The target is large ribosomal subunit protein P1 from Methanococcus vannielii.

Target sequence: MEYIYAALLLNSANKEVTEEAVKAVLVAGGIEANDARVKALVAALEGVDIAEAIAKAAIAPVAAAAPVAAAAAPAEVKKEEKKEDTTAAAAAGLGALFM

Starting binder: SSSARAALRFLRNLLEEYVELRDFVRRLRRRRARRGDDDDDELDIQLRIFAVIHRAFSRTLERQVRYARRRFPGSPALQRFFRRYDRERRQ

Computed backbone of the complex, before any changes:
């Protein structure tokens, strides 16, 4: 679950959910990052509009209130910077890894 | 063989994340069904977010397994993984 919460934290901070970013969040929280697991997380979230799902539920980012807030509450989280990245969806080419 | 091992590692991790997420969503649904929560709106919002994420993992896992069956048809290690995957999907 830590991996999912790391992605939600990045999304609520209007940051791109990338392998490097997720790993940095986990390490900052004192969690050992498994590269294969991070890659699977990013691939699974490709093309998913988490921010839109949250907005349609008519709520502020709820993930920030729950389990991770204590570890990474730097107090300057502003959601005003909306980075509209509906994704670099092309990066899910897992097929190349299967070669 | 290096490609098949990389595929197996990726698929195992994807399946493990899917299973954890499935179980988490099931816990949220049980809490909502009990009605005793004062934070019904917050629980509903959590459930919507994690249900979306759970669905995304489910679809990605299914797509990647389908691709792996075609790409590595004779791999014994992946055949064991496919049997585990089939068991998990029935739960």
């Amino acid at each position: 679950m830590e991996y999912i919460y790391a992605a939600l934290l990045l999304n609520s901070a209007n940051k791109e959910v990338t392998e490097e970013a997720v790993k940095a969040v986990l390490v900052a929280g004192g969690i050992e990052a498994n590269d294969a697991r991070v890659k699977a997380l990013v691939a699974a979230l490709e093309g998913v509009d988490i921010a839109e799902a949250i907005a349609k539920a008519a709520i502020a980012p709820v993930a920030a209130a729950a389990p991770v807030a204590a570890a990474a509450a730097p107090a300057e989280v502003k959601k005003e910077e909306k980075k509209e990245d509906t994704t670099a969806a092309a990066a899910a080419g897992l097929g190349a890894l299967f070669m | 063989s290096s490609s098949a091992r990389a595929a197996l590692r990726f698929l195992r991790n994807l399946l493990e994340e899917y299973v954890e997420l499935r179980d988490f969503v099931r816990r949220l649904r049980r809490r909502r069904a009990r009605r005793g929560d004062d934070d019904d709106d917050e629980l509903d919002i959590q459930l919507r977010i994690f249900a979306v994420i759970h669905r995304a993992f489910s679809r990605t896992l299914e797509r990647q397994v389908r691709y792996a069956r075609r790409r590595f048809p004779g791999s014994p290690a992946l055949q064991r993984f496919f049997r585990r995957y089939d068991r998990e999907r029935r739960q």

All structures here are computed rather than measured, so every effect on binding is a prediction.

## Mutant 1: A56S/Y67F

Binder A56 rests against target V48, and binder Y67 against target F98. What happens when the first gains a hydroxyl and the second loses one?

Result: Predicted affinity holds steady, so the starting design remains the parent, the base for further changes. S56 hydrogen-bonds to the backbone of target A44, and F67 touches target A90, L94 and F98. Binder I53 leaves target I4 and L8, perhaps offsetting those gains.

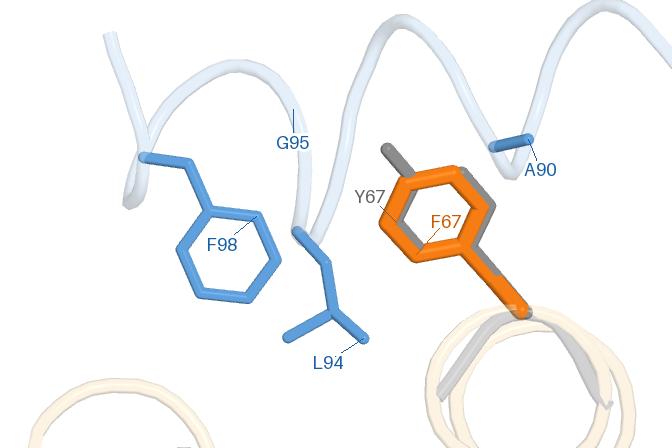
Y67F near target A90, L94 and F98, with the old side chain gray, the new one orange and target residues blue. Each close-up shows one of several predicted models, with close polar atoms joined by dashes; the discussion ignores those that don't recur across predictions.

## Mutant 2: F24Y/I45L

Binder F24 sits against target M1, while I45 grazes target A57. Do two conservative changes matter?

Result: Computed binding is about the same, and the parent stays. Y24 keeps the M1 contact and L45 grazes target I54, so both play much the same roles as before.

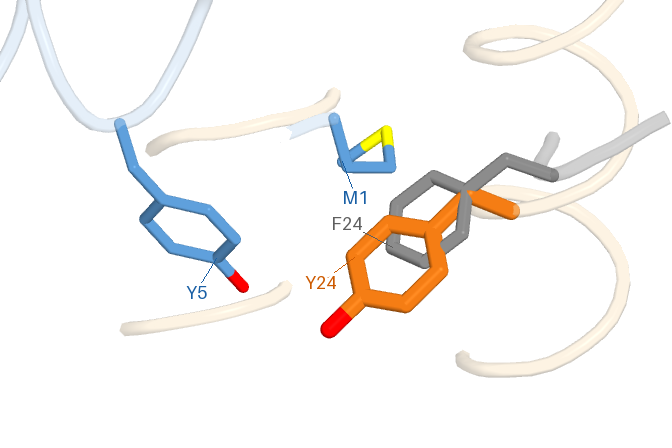
F24Y beside target M1 and Y5.

## Mutant 3: I45D/A56D

On the binder's second helix, I45 and A56 face target A57 and V48, respectively. How does aspartate fare at both?

Result: Predicted affinity falls sharply, and the pair is dropped. The mutant has no reliable modeled placement. Burying charge against nonpolar residues is a plausible cost, though either change could be responsible.

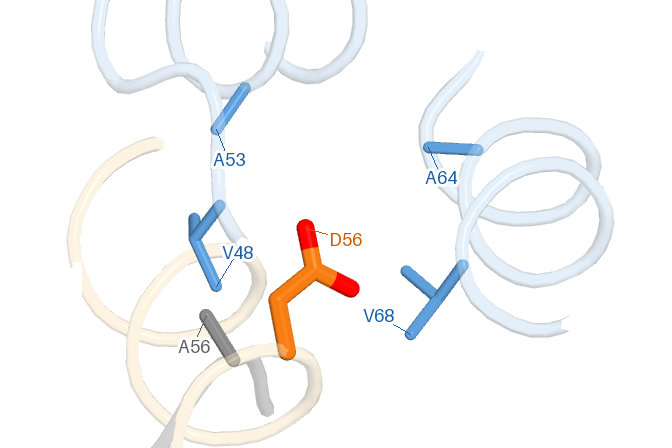
A56D with target V48, A53, A64 and V68.

## Mutant 4: S3L/E16D

On the binder's first helix, S3 touches target F98, while E16 has no stable partner. What do a greasier residue and a shorter acid do?

Result: The predicted effect is neutral, leaving the parent in place. Neither new residue holds a target contact, and the binder shifts, trading some contacts for others.

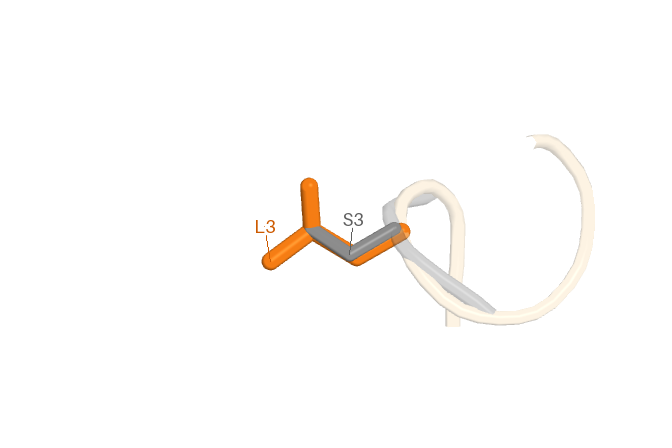
S3L, with no target residue near enough to draw.

## Mutant 5: A7W/L21W

Binder A7 lies against target F98, and L21 brushes target M1. What if both become tryptophan?

Result: The mutant underperforms badly in silico and is discarded. No dependable binding arrangement emerges, possibly because one or both large rings crowd the interface.

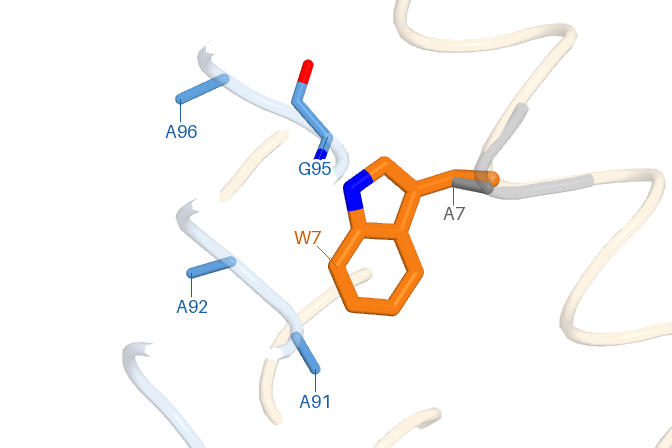
A7W near target A91, A92, G95 and A96.

## Mutant 6: E17L/I49V

Binder E17 forms a salt bridge with target R37, and I49 touches target I54. What follows from replacing the acid with leucine and trimming the isoleucine?

Result: Predicted affinity rises greatly, making this the new parent. L17 nestles against target R37, A40 and L41, while V49 keeps I54. The binder shifts, and its N13 and E16 now give R37 a hydrogen bond and a salt bridge. Leucine probably suits this nonpolar patch while its neighbors satisfy the charge, although its effect is not separated from that of I49V.

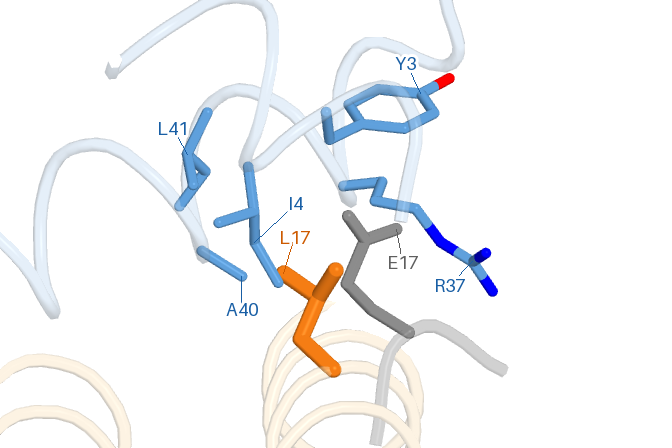
E17L among target Y3, I4, R37, A40 and L41.

## Mutant 7: E42M/I45R

Binder E42 has no lasting target contact, and I45 now rests on target A57. Do methionine and arginine make a difference?

Result: Computed binding barely moves, and the parent is kept. M42 finds no steady partner, and R45 only skims target A57 and A58, likely leaving its charge in water.

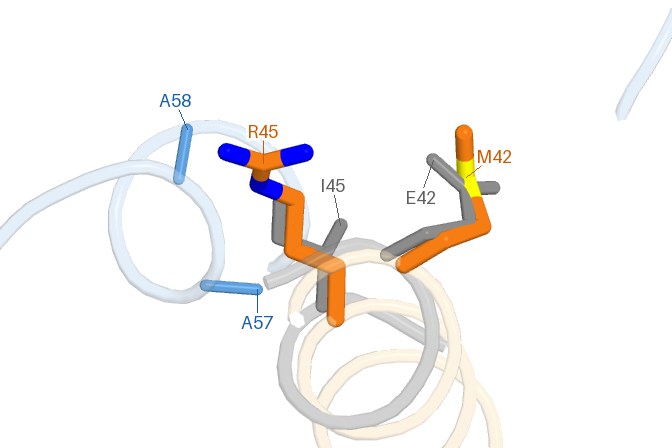
E42M/I45R with target A57 and A58.

## Mutant 8: L17D/F57L

Binder L17 covers target R37, A40 and L41, while F57 covers target L41, A44 and L45. How do an acid and a smaller hydrophobe compare?

Result: The predicted effect is strongly negative, so neither is retained. There is no trustworthy pose to inspect, but both changes could weaken nonpolar packing around target L41.

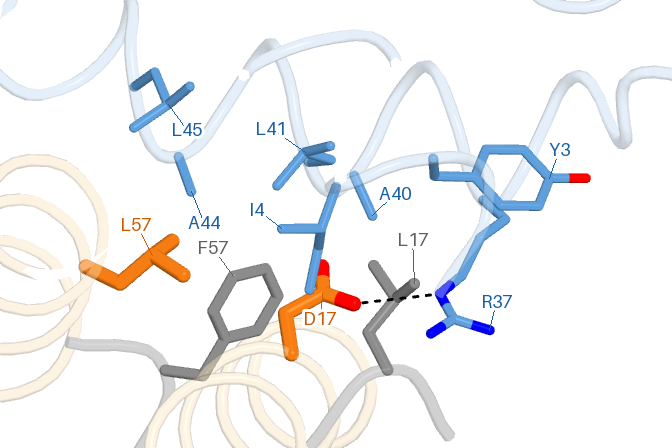
L17D/F57L near target R37, A40, L41, A44 and L45.

## Mutant 9: F10V/N13F

Binder F10 lies across target K39, A40 and A43. N13 touches target A36 and hydrogen-bonds to R37. What if position 10 loses its ring and position 13 gains one?

Result: Computed binding goes down steeply, and the parent stands. V10 touches only target L97. F13 meets target Y3, R37 and A40, but R37 loses the hydrogen bond and its salt bridge to binder E16. Lost packing and lost polar partners may both contribute.

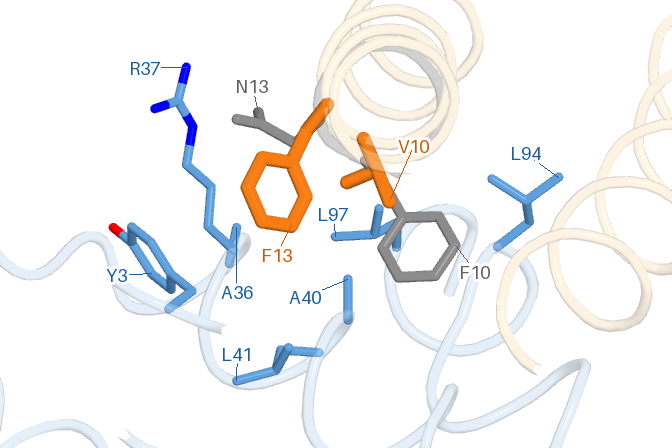
F10V/N13F with target Y3, R37, A40 and L97.

## Mutant 10: L17W/R63N

Binder L17 sits on target R37, A40 and L41, and R63 touches target T86. What comes of enlarging the first and shortening the second?

Result: This mutant underperforms the parent in silico and is set aside. W17 additionally reaches target Y3 and I4, and N63 hydrogen-bonds to the backbone of target D85. However, the binder shifts, and its N13 and E16 lose their polar bonds to R37. The larger ring may disturb more than it adds.

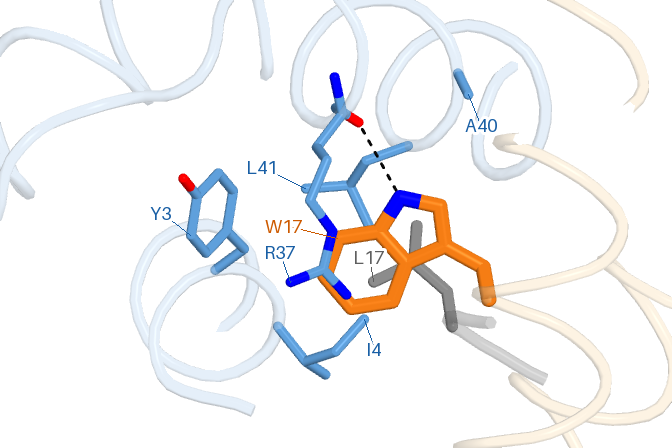
L17W against target Y3, I4, R37, A40 and L41.

## Mutant 11: N13E/E42M

Binder N13 hydrogen-bonds to target R37, while E42 remains unengaged. How does an acid at 13 combine with methionine at 42?

Result: Computed binding goes up, and both changes enter the parent. E13 forms a salt bridge with R37 and a hydrogen bond with target N34, while M42 reaches target A96. Charge pairing is a likely contributor, but the new methionine contact may help too.

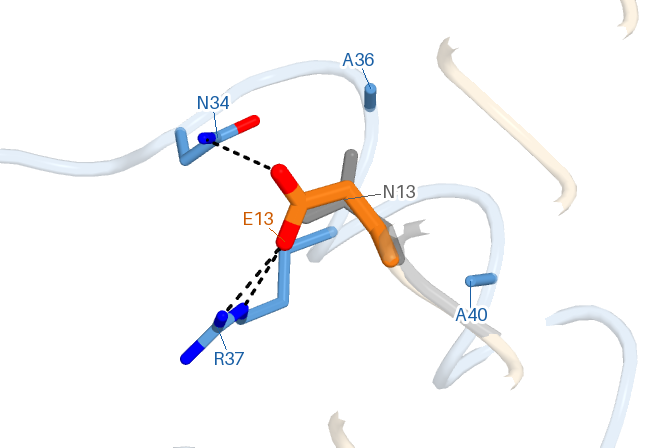
N13E beside target N34, A36 and R37.

## Mutant 12: D37G/I45R

Binder D37 sits in a loop without a steady target contact, and I45 lies on target A57 and A58. What do glycine and arginine bring?

Result: Predicted affinity is essentially unchanged, and so is the parent. G37 stays unengaged, while R45 hydrogen-bonds to the backbones of target A57 and A70. Losses elsewhere, including binder E13's bond to target N34, may cancel any benefit.

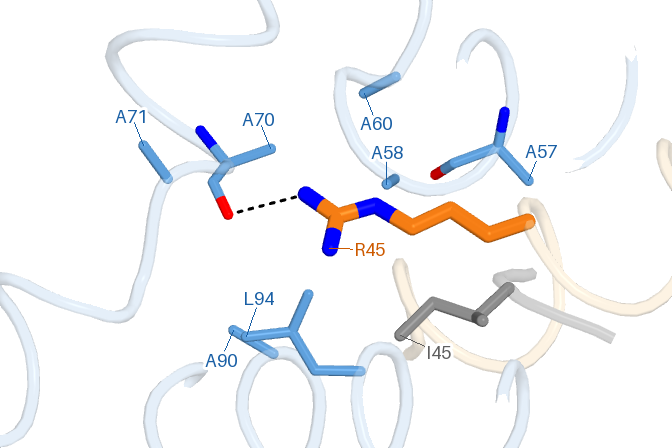
I45R near target A57, A58 and A70.

## Mutant 13: Q46N/I53L

Binder Q46 touches target L97 and hydrogen-bonds to the backbone of target A96, while I53 touches target I4. Does their exact shape matter?

Result: The mutant ties with the parent in silico and is not adopted. The shorter N46 loses its contacts, and L53 switches to target L8. New packing by binder F10 on target L94 and L97 may compensate.

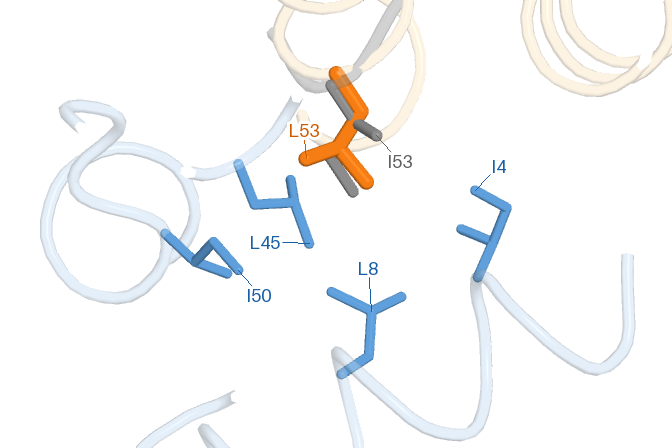
I53L among target I4, L8, L45 and I50.

## Mutant 14: F10V/T60M

Binder F10 spans target K39, A40 and A43, and T60 meets target A44. What happens when one shrinks and the other lengthens?

Result: Predicted affinity falls, so the parent carries on. M60 adds target A90 and L94, but V10 makes only glancing contacts. Both mutants containing F10V lose ground, suggesting that the ring matters, though neither tests it alone.

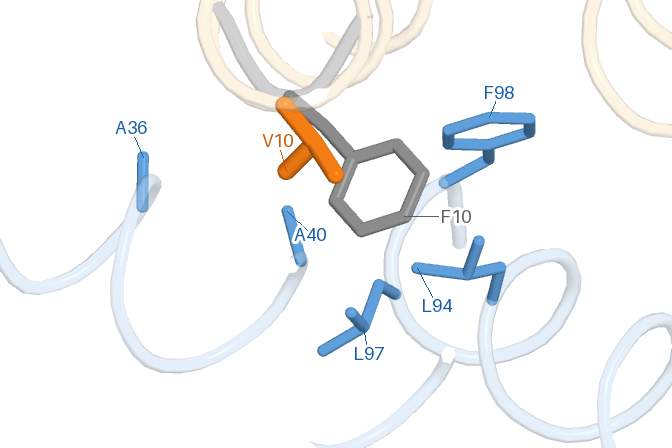
F10V with target A36, A40, L94, L97 and F98.

## Mutant 15: R48Y/F72Y

Binder R48 touches target A57, while the binder's loop residue F72 has no consistent partner. How does tyrosine do at each?

Result: The mutant outperforms the parent in silico and replaces it. Y48 spreads over target A53, K56 and A57, while Y72 remains unengaged. Broader packing at 48 is the likelier explanation, though the changes are only tested together.

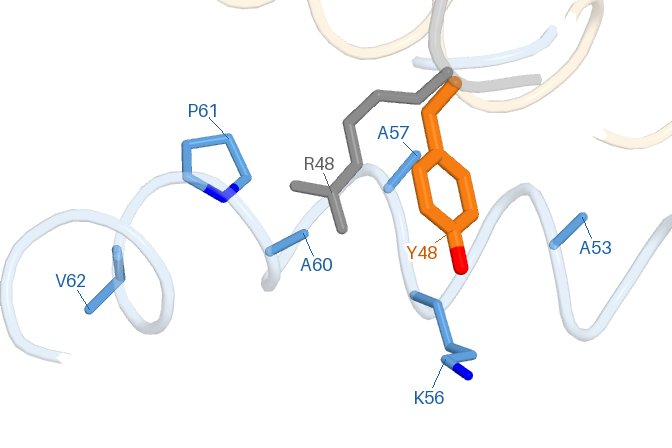
R48Y beside target A53, K56 and A57.

## Mutant 16: Y48F/F57A

Binder Y48 covers target A53, K56 and A57, and F57 covers target L41, A44 and L45. What does removing a hydroxyl from one and the ring from the other do?

Result: The predicted effect is negative, and the parent is retained. F48 keeps the same partners, whereas the binder's new A57 only brushes target A44. That points to the missing ring as the probable cost.

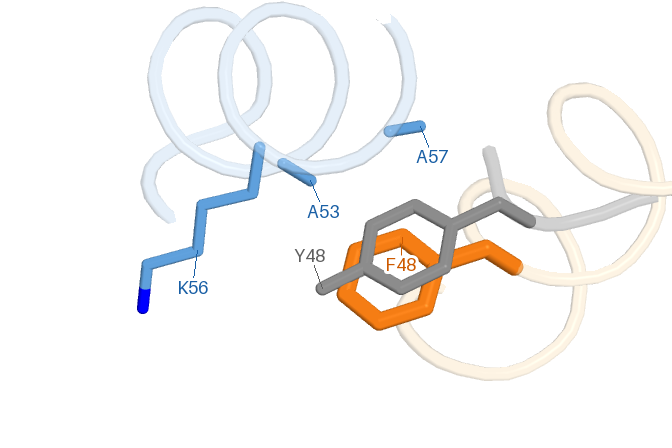
Y48F against target A53, K56 and A57.

## What this target wants

The best design is mutant 15, which carries N13E/E17L/E42M/R48Y/I49V/F72Y and far outperforms the starting binder in silico.

Final binder: SSSARAALRFLRELLELYVELRDFVRRLRRRRARRGDDDDDMLDIQLYVFAVIHRAFSRTLERQVRYARRRYPGSPALQRFFRRYDRERRQ

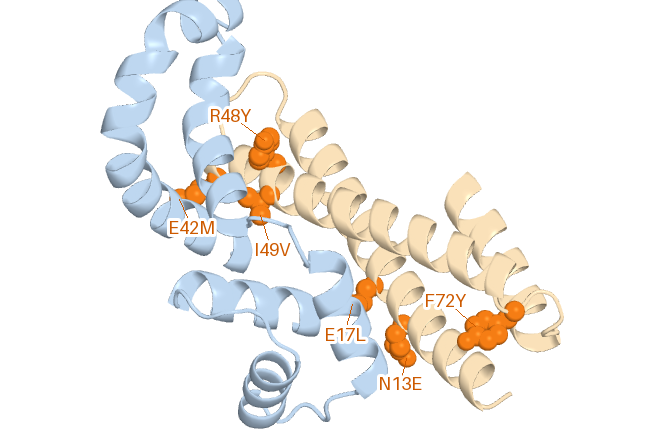
The final complex, with the target pale blue, the binder pale orange and side chains that differ from the start as orange spheres.

The predictions favor nonpolar cover for the target helix running through A40, L41, A43, A44 and L45, supplied by phenylalanines at binder positions 10 and 57 and a medium-sized leucine at 17. Beside this patch, they favor polar partners for target R37, which binder E13 and E20 provide. An aromatic ring at binder 48 appears to suit target A53, K56 and A57, while binder F50 covers target M1, Y5 and L8. Position 45 is more forgiving, accepting leucine or arginine.

Because the changes come in pairs, the warnings are inferences. The predictions disfavor shrinking binder F10 or F57, placing an acid or tryptophan at 17, putting phenylalanine at 13, and introducing paired aspartates at 45 and 56 or paired tryptophans at 7 and 21.